Side-chain changes in a minibinder against ribonuclease VapC

A tryptophan on one helix of the bacterial ribonuclease VapC lies beside an exposed β-strand, and a 70-residue minibinder is modelled against both. All structures and binding effects described here are inferred by computation, not observed.

Target sequence: MIYYLDSSALVKRYAAESGSDRVMALVEGDQKIAVSWLAVPETLSAVARRAKGGAISTADLASIRGQLNRDMQRFMLVDVCGAPVYGIETLIARHALRGADSIHLSTALWLRKATKSTVVLVASDNELLAAARVERLKTLNPSEERKGFEALPG

Starting binder: MTMLQEIADRVRARFPGPADVIHDPDTGESLLEKPNVTLEQVREVLPDFVVTLPEDPELAEEGGFVVRRK

This is the structural model for those sequences.
Amino acid sequence: MIYYLDSSALVKRYAAESGSDRVMALVEGDQKIAVSWLAVPETLSAVARRAKGGAISTADLASIRGQLNRDMQRFMLVDVCGAPVYGIETLIARHALRGADSIHLSTALWLRKATKSTVVLVASDNELLAAARVERLKTLNPSEERKGFEALPG
Amino acid sequence: MTMLQEIADRVRARFPGPADVIHDPDTGESLLEKPNVTLEQVREVLPDFVVTLPEDPELAEEGGFVVRRK
């Protein structure tokens, strides 16, 4: 079983907010974690905005960057080239997703096909989660109460 | 630079069209999906890696290659 984190879920590891405890339990456990290369600039952007707003100190920002680099060496990384033209067009038309969300959904679907594994999409956006369910991915919203087969292990 | 980026950049620079890469740090292996190229062509752009066909014949038929460092 592979847990694919979109950028909103990944940010919760580095910046404390609703659902951070669940994301931290997941990424620090024995579960196999996957992220898109897109999640790197999106996470850095989200953290930089919080630092500019005063919620994250300069020292904390440096620590977060270091932790992200170490995590990227531990996580499965997925880079899907050409996805915006092929496959993503269909997903956008079917689900009316924003560009970044369509990349995350497309990447998670390809990860399932390529690995022949059960993939759980971990995300906070209800429209993305609904689209993932239509595409028959398992889902987990770290900001919501735990549910049976969607619950975090351990 | 990461192994994923090394593979993706070289393959995309040499061969037109989509090239998708997964890197699994637990195994140290990457899966490259690049249709319409041969194993020999991929080996030519990745000479510092070991490139093989995946055990799953469906993945191989879809243009899959397994890549690891020598």

Binder V21 and H23 pair with the target strand through backbone hydrogen bonds, while binder D20, I22 and E33 meet the tryptophan, target W110. Each step changes the parent, meaning the best binder so far, which stays the same unless a change is carried forward.

Step 1. Q5->S/E33->K. Binder Q5 rests on target W37, and E33 lies against target W110 and hydrogen-bonds to it. The variant may well bind about as tightly as the parent. S5 only grazes W37, and K33 keeps the packing without the hydrogen bond, suggesting that neither weakened interaction is essential here.

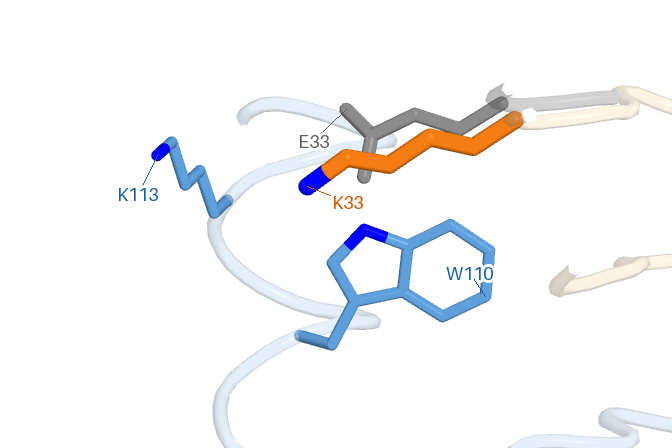
E33->K near target W110 and K113, with the old side chain gray, the new one orange and target residues blue. Dashes in these pictures mark polar contacts in a single prediction; a bond that most other predictions lack is treated as absent in the text.

Step 2. L4->Y/L31->M. Binder L4, in the first helix, touches target W37, L77, V78 and D79; L31, in the second strand, touches target A114. The pair makes predicted binding weaker. The variant cannot be placed reliably on the target. Tyrosine may be too bulky at position 4, but the two effects are not separated.

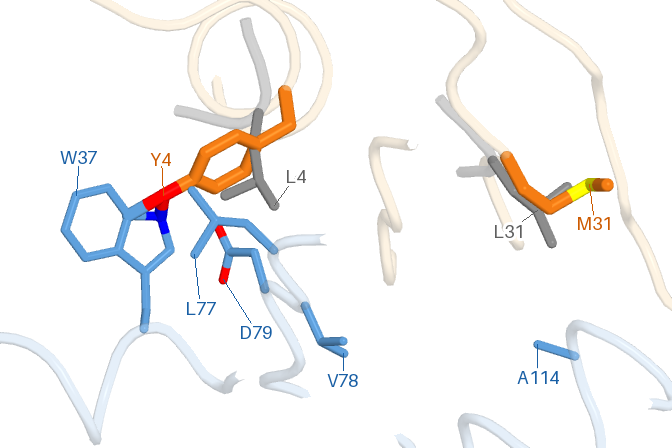
L4->Y/L31->M with target W37, L77, V78, D79 and A114.

Step 3. L31->F. The binder's leucine contacts only target A114. Predicted binding with L31->F improves. F31 keeps A114 and reaches target W110, while binder L59 gains contact with target K116. The broader ring probably covers more of the helix's nonpolar face. The change is carried forward.

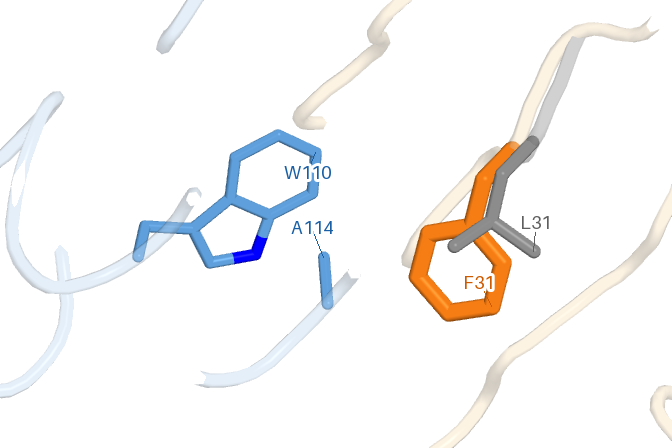
L31->F with target W110 and A114.

Step 4. P35->V. This binder loop proline makes no lasting contact with the target. Modelling P35->V suggests essentially unchanged binding. Valine makes none either, and the loop appears to manage without proline's rigidity.

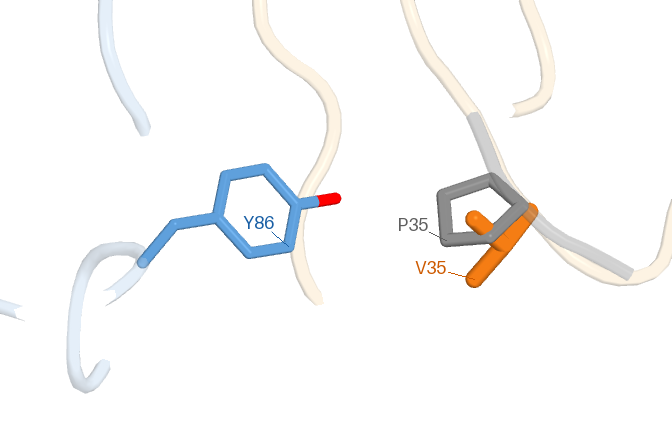
P35->V near target Y86.

Step 5. R12->M/E58->N. Binder R12 forms a salt bridge with target D79, hydrogen-bonds to its backbone and touches target C81; E58 forms a salt bridge with target K116. The variant may well bind far less tightly than the parent. M12 retains only C81, and N58 has no stable partner, although binder P18 gains target G82. Losing both charge pairs is the likely cause, with each one's share unknown.

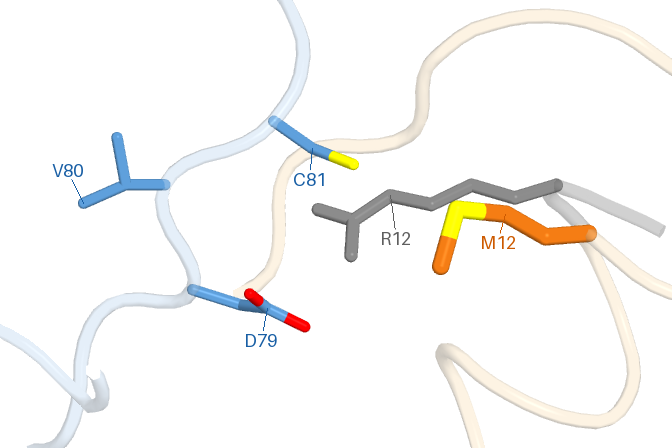
R12->M with target D79, V80 and C81.

Step 6. L4->F/E33->K. In this parent, binder L4 touches target L77 and D79, and E33 adds a salt bridge with target K113 to its W110 contacts. Together the changes make computed binding weaker. F4 gains target W37, and K33 touches target Y86 and W110 but loses its hydrogen bond and salt bridge. Binder E58 and L59 also lose their interactions with target K116. Repulsion between K33 and K113 could contribute, but E33->K was tolerated in step 1, so the ring at position 4 is also suspect.

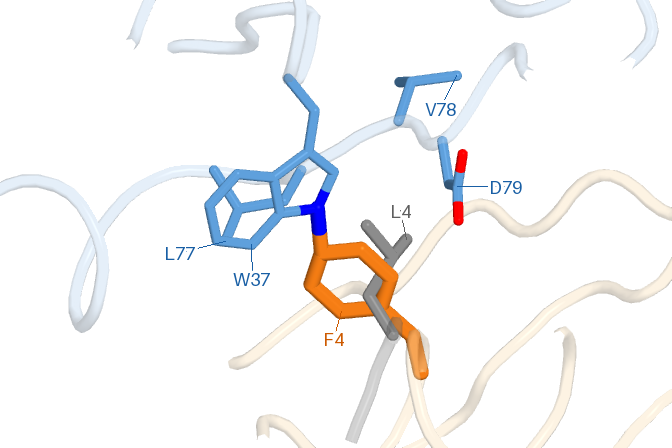
L4->F with target W37, L77, V78 and D79.

Step 7. L4->V/I7->V. Binder L4 lies on target L77 and D79, whereas I7, in the same helix, has no persistent target contact. Predicted binding with the two valines holds. V4 keeps both partners and adds target W37, V7 stays clear, and minor contacts shift elsewhere. A smaller branched side chain seems sufficient at position 4.

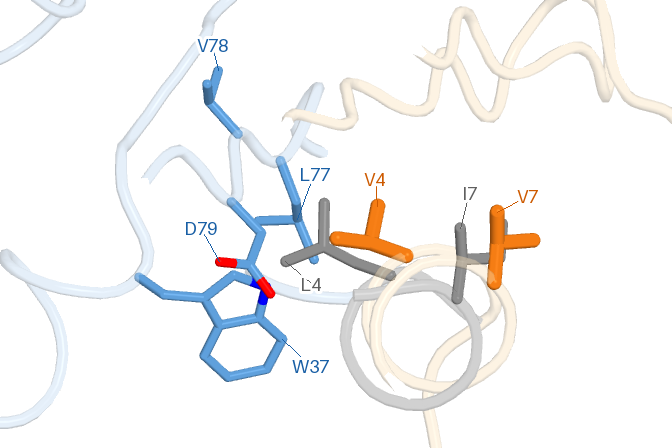
L4->V/I7->V with target W37, L77, V78 and D79.

Step 8. I22->Y/D56->F. Binder I22, on the paired strand, sits among target M76, V78, W110 and L111; D56, in a loop, forms a salt bridge with target K116. Modelling the pair suggests much better binding. Y22 keeps these neighbours and extends to target A114 and T115, plausibly filling the space between strand and helix more completely. F56 trades the salt bridge for packing against K116, whose long side chain can support a ring. Binder E58 now packs there too, and P18 and D20 gain target G82 and A83, respectively. Neither change is tested alone, and both are carried forward.

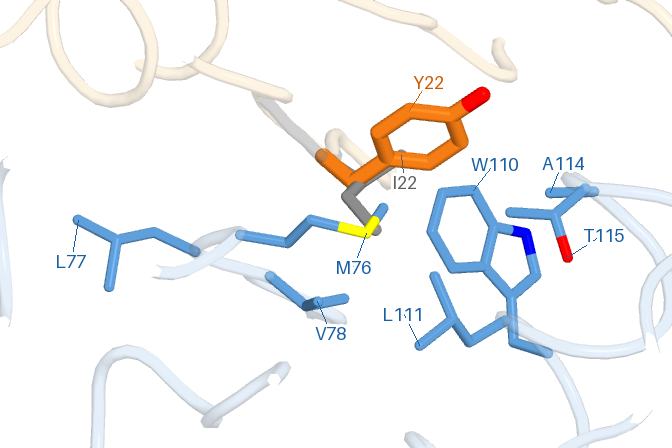
I22->Y with target M76, V78, W110, L111, A114 and T115.

Step 9. N36->D. This binder loop asparagine has no regular partner on the target. Taken alone, the N36->D variant may well bind far less tightly than the parent. No dependable binding arrangement emerges. The contacts offer no explanation; the added charge might disturb the binder's own loop.

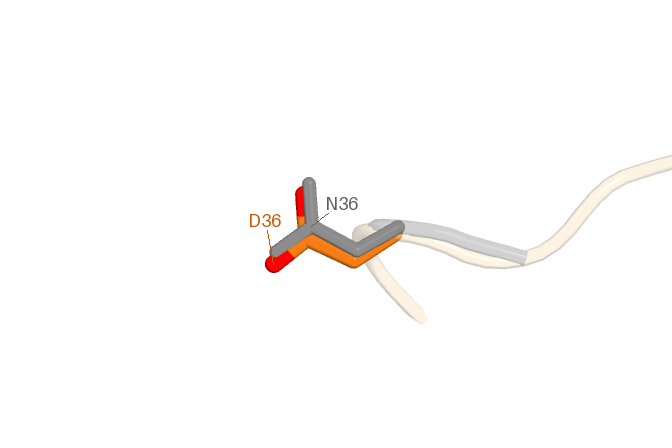
N36->D, laid onto the parent's pose, with no target residue close enough to draw.

Step 10. L4->V/N36->D. Binder L4 touches target L77 and D79, while N36 stands apart from the target. The combination makes predicted binding much weaker. V4 preserves both contacts and D36 makes none. Since valine was tolerated in step 7 and N36->D was costly alone, the aspartate is probably responsible.

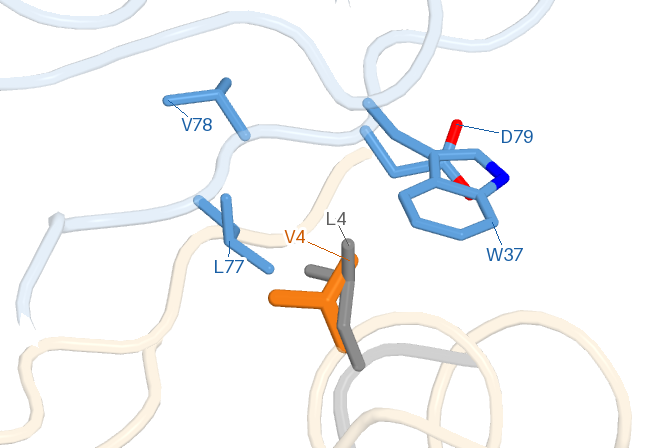
L4->V with target W37, L77, V78 and D79.

Step 11. P25->A/E33->D. Binder P25, in the loop after the paired strand, nestles against target Q73, R74 and F75; E33 touches target W110 and pairs with K113. Computed binding with these changes worsens sharply. The binder's position becomes uncertain. Alanine may loosen the turn, and the shorter aspartate may fall short of K113; either could matter.

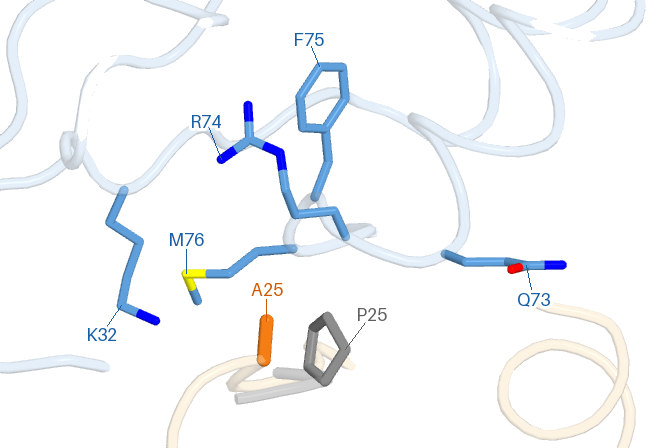
P25->A, laid onto the parent's pose, with target K32, Q73, R74, F75 and M76.

Step 12. L4->A/P18->F. Binder L4 covers target L77 and D79, and the loop residue P18 meets target G82. Modelling the pair suggests much poorer binding. No trustworthy complex is obtained. Alanine offers little packing surface, and phenylalanine may crowd the target loop, but neither effect is isolated.

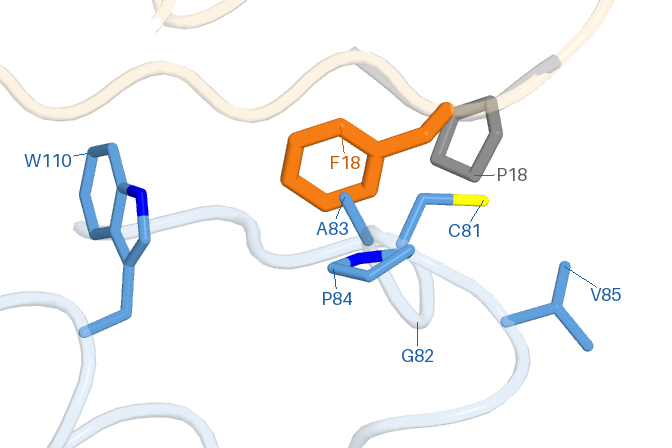
P18->F, laid onto the parent's pose, with target C81 through V85 and W110.

Step 13. P25->W. The binder's proline fits against target Q73, R74 and F75. On its own, P25->W may well leave the binder holding the target far less tightly than the parent does. Its placement is unresolved. With alanine also part of a much weaker prediction, proline's compact shape and backbone restraint may matter more than side-chain area.

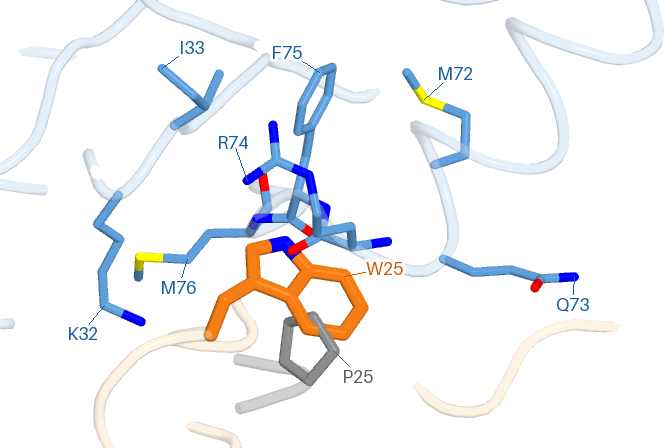
P25->W, laid onto the parent's pose, with target K32 and M72 through M76.

Step 14. Y22->F/L59->F. Binder Y22 spans target M76, V78, W110, L111, A114 and T115; L59, in the third helix, touches target A114 and K116. These changes make predicted binding weaker. Both phenylalanines keep the same partners, although binder D20 loses target A83. The contacts explain little: the missing hydroxyl or the extra bulk at position 59 could be responsible.

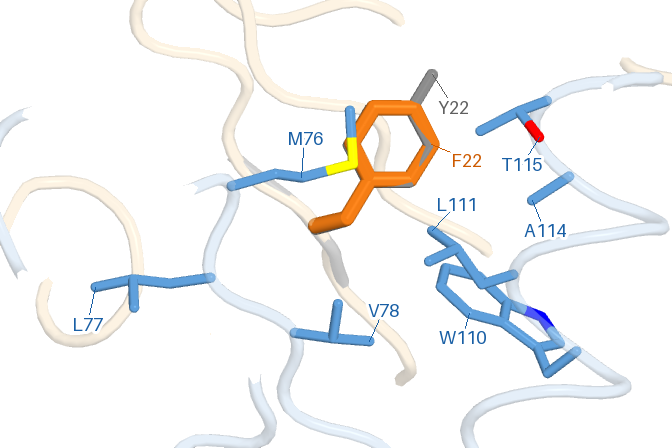
Y22->F with target M76, V78, W110, L111, A114 and T115.

Step 15. P18->F/L59->E. Binder P18 touches target G82, and L59 rests on target A114 and K116. Predicted binding with this pair worsens greatly. The model settles on no reliable arrangement. P18->F recurs from step 12, raising suspicion without settling it, since a glutamate against nonpolar A114 could also be costly.

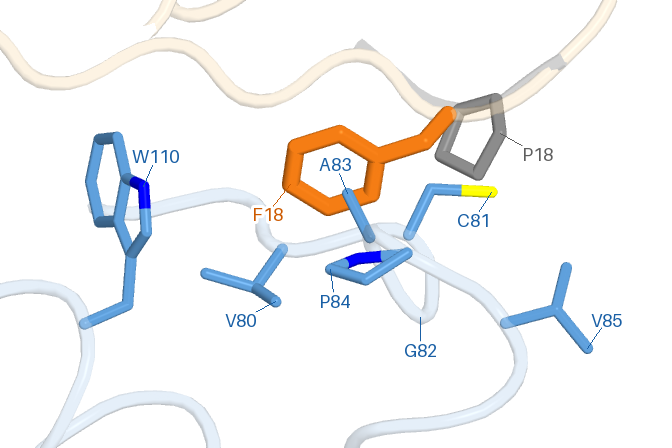
P18->F, laid onto the parent's pose, with target V80 through V85 and W110.

Step 16. E58->M. The binder's glutamate both lies along target K116 and forms a salt bridge with it. Modelling E58->M suggests much poorer binding. The new contacts cannot be assigned with confidence. Methionine has similar length but no charge, so this result, consistent with step 5, points to a need for the acidic group.

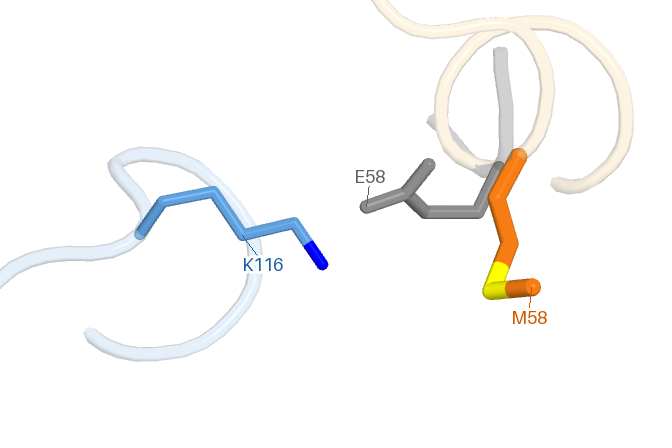
E58->M, laid onto the parent's pose, with target K116.

Step 17. H23->L. Binder H23 pairs with target L77 through a backbone hydrogen bond. Taken alone, the H23->L variant may well bind far less tightly than the parent. It finds no convincing position on the target. Leucine could make the same backbone bond, so that contact does not explain the loss; histidine may help shape the binder's strand.

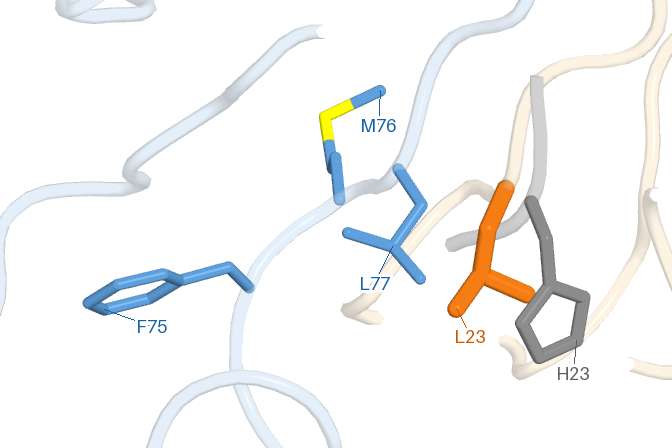
H23->L, laid onto the parent's pose, with target F75, M76 and L77.

Step 18. Y22->L/D24->Q. Binder Y22 bridges the target strand and helix, while D24 touches target M76 and forms a salt bridge with target K32. The pair makes computed binding weaker. L22 keeps target M76, W110 and L111 but loses V78, A114 and T115; Q24 keeps only M76. Reduced coverage and the lost charge pair may both contribute.

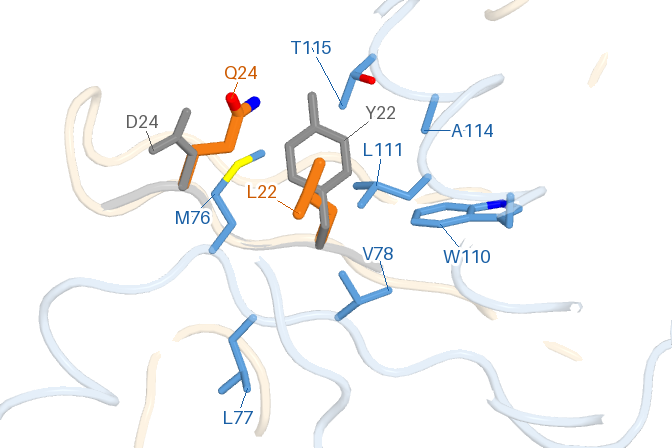
Y22->L/D24->Q with target M76, V78, W110, L111, A114 and T115.

The best design comes from step 8 and carries I22->Y/L31->F/D56->F. It is predicted to bind far better than the starting binder, with a confidently modelled interface.

Final binder: MTMLQEIADRVRARFPGPADVYHDPDTGESFLEKPNVTLEQVREVLPDFVVTLPEFPELAEEGGFVVRRK

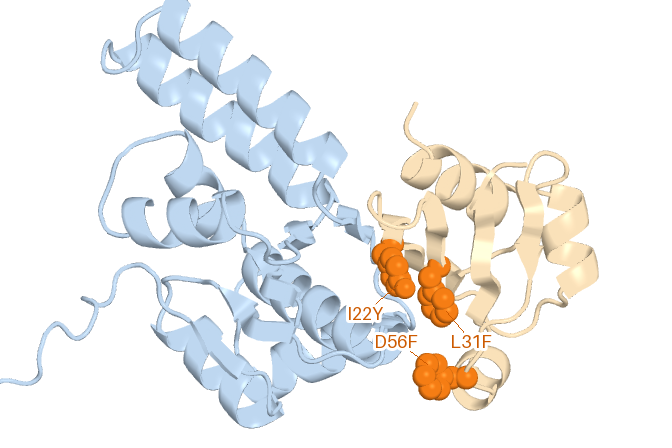
The final complex, with the target pale blue, the binder pale orange and side chains that differ from the start as orange spheres.

The predictions favor a binder that pairs V21 and H23 with the backbone of target D79 and L77, then covers the face around target W110 and A114 with aromatic rings. Phenylalanine at binder position 31 has direct support; tyrosine at 22 and phenylalanine at 56, against target K116, are supported together. Leucine or valine suits binder position 4, and leucine remains the choice at 59.

Around this core, the predictions favor complementary charges: most clearly binder E58 with target K116 and, less certainly, binder R12 with target D79 and binder D24 with target K32. They also favor keeping binder H23, P25 and probably P18, and disfavor neutralizing position 58, putting bulky rings in place of those two prolines, or introducing aspartate at 36, even though that position makes no steady contact with the target.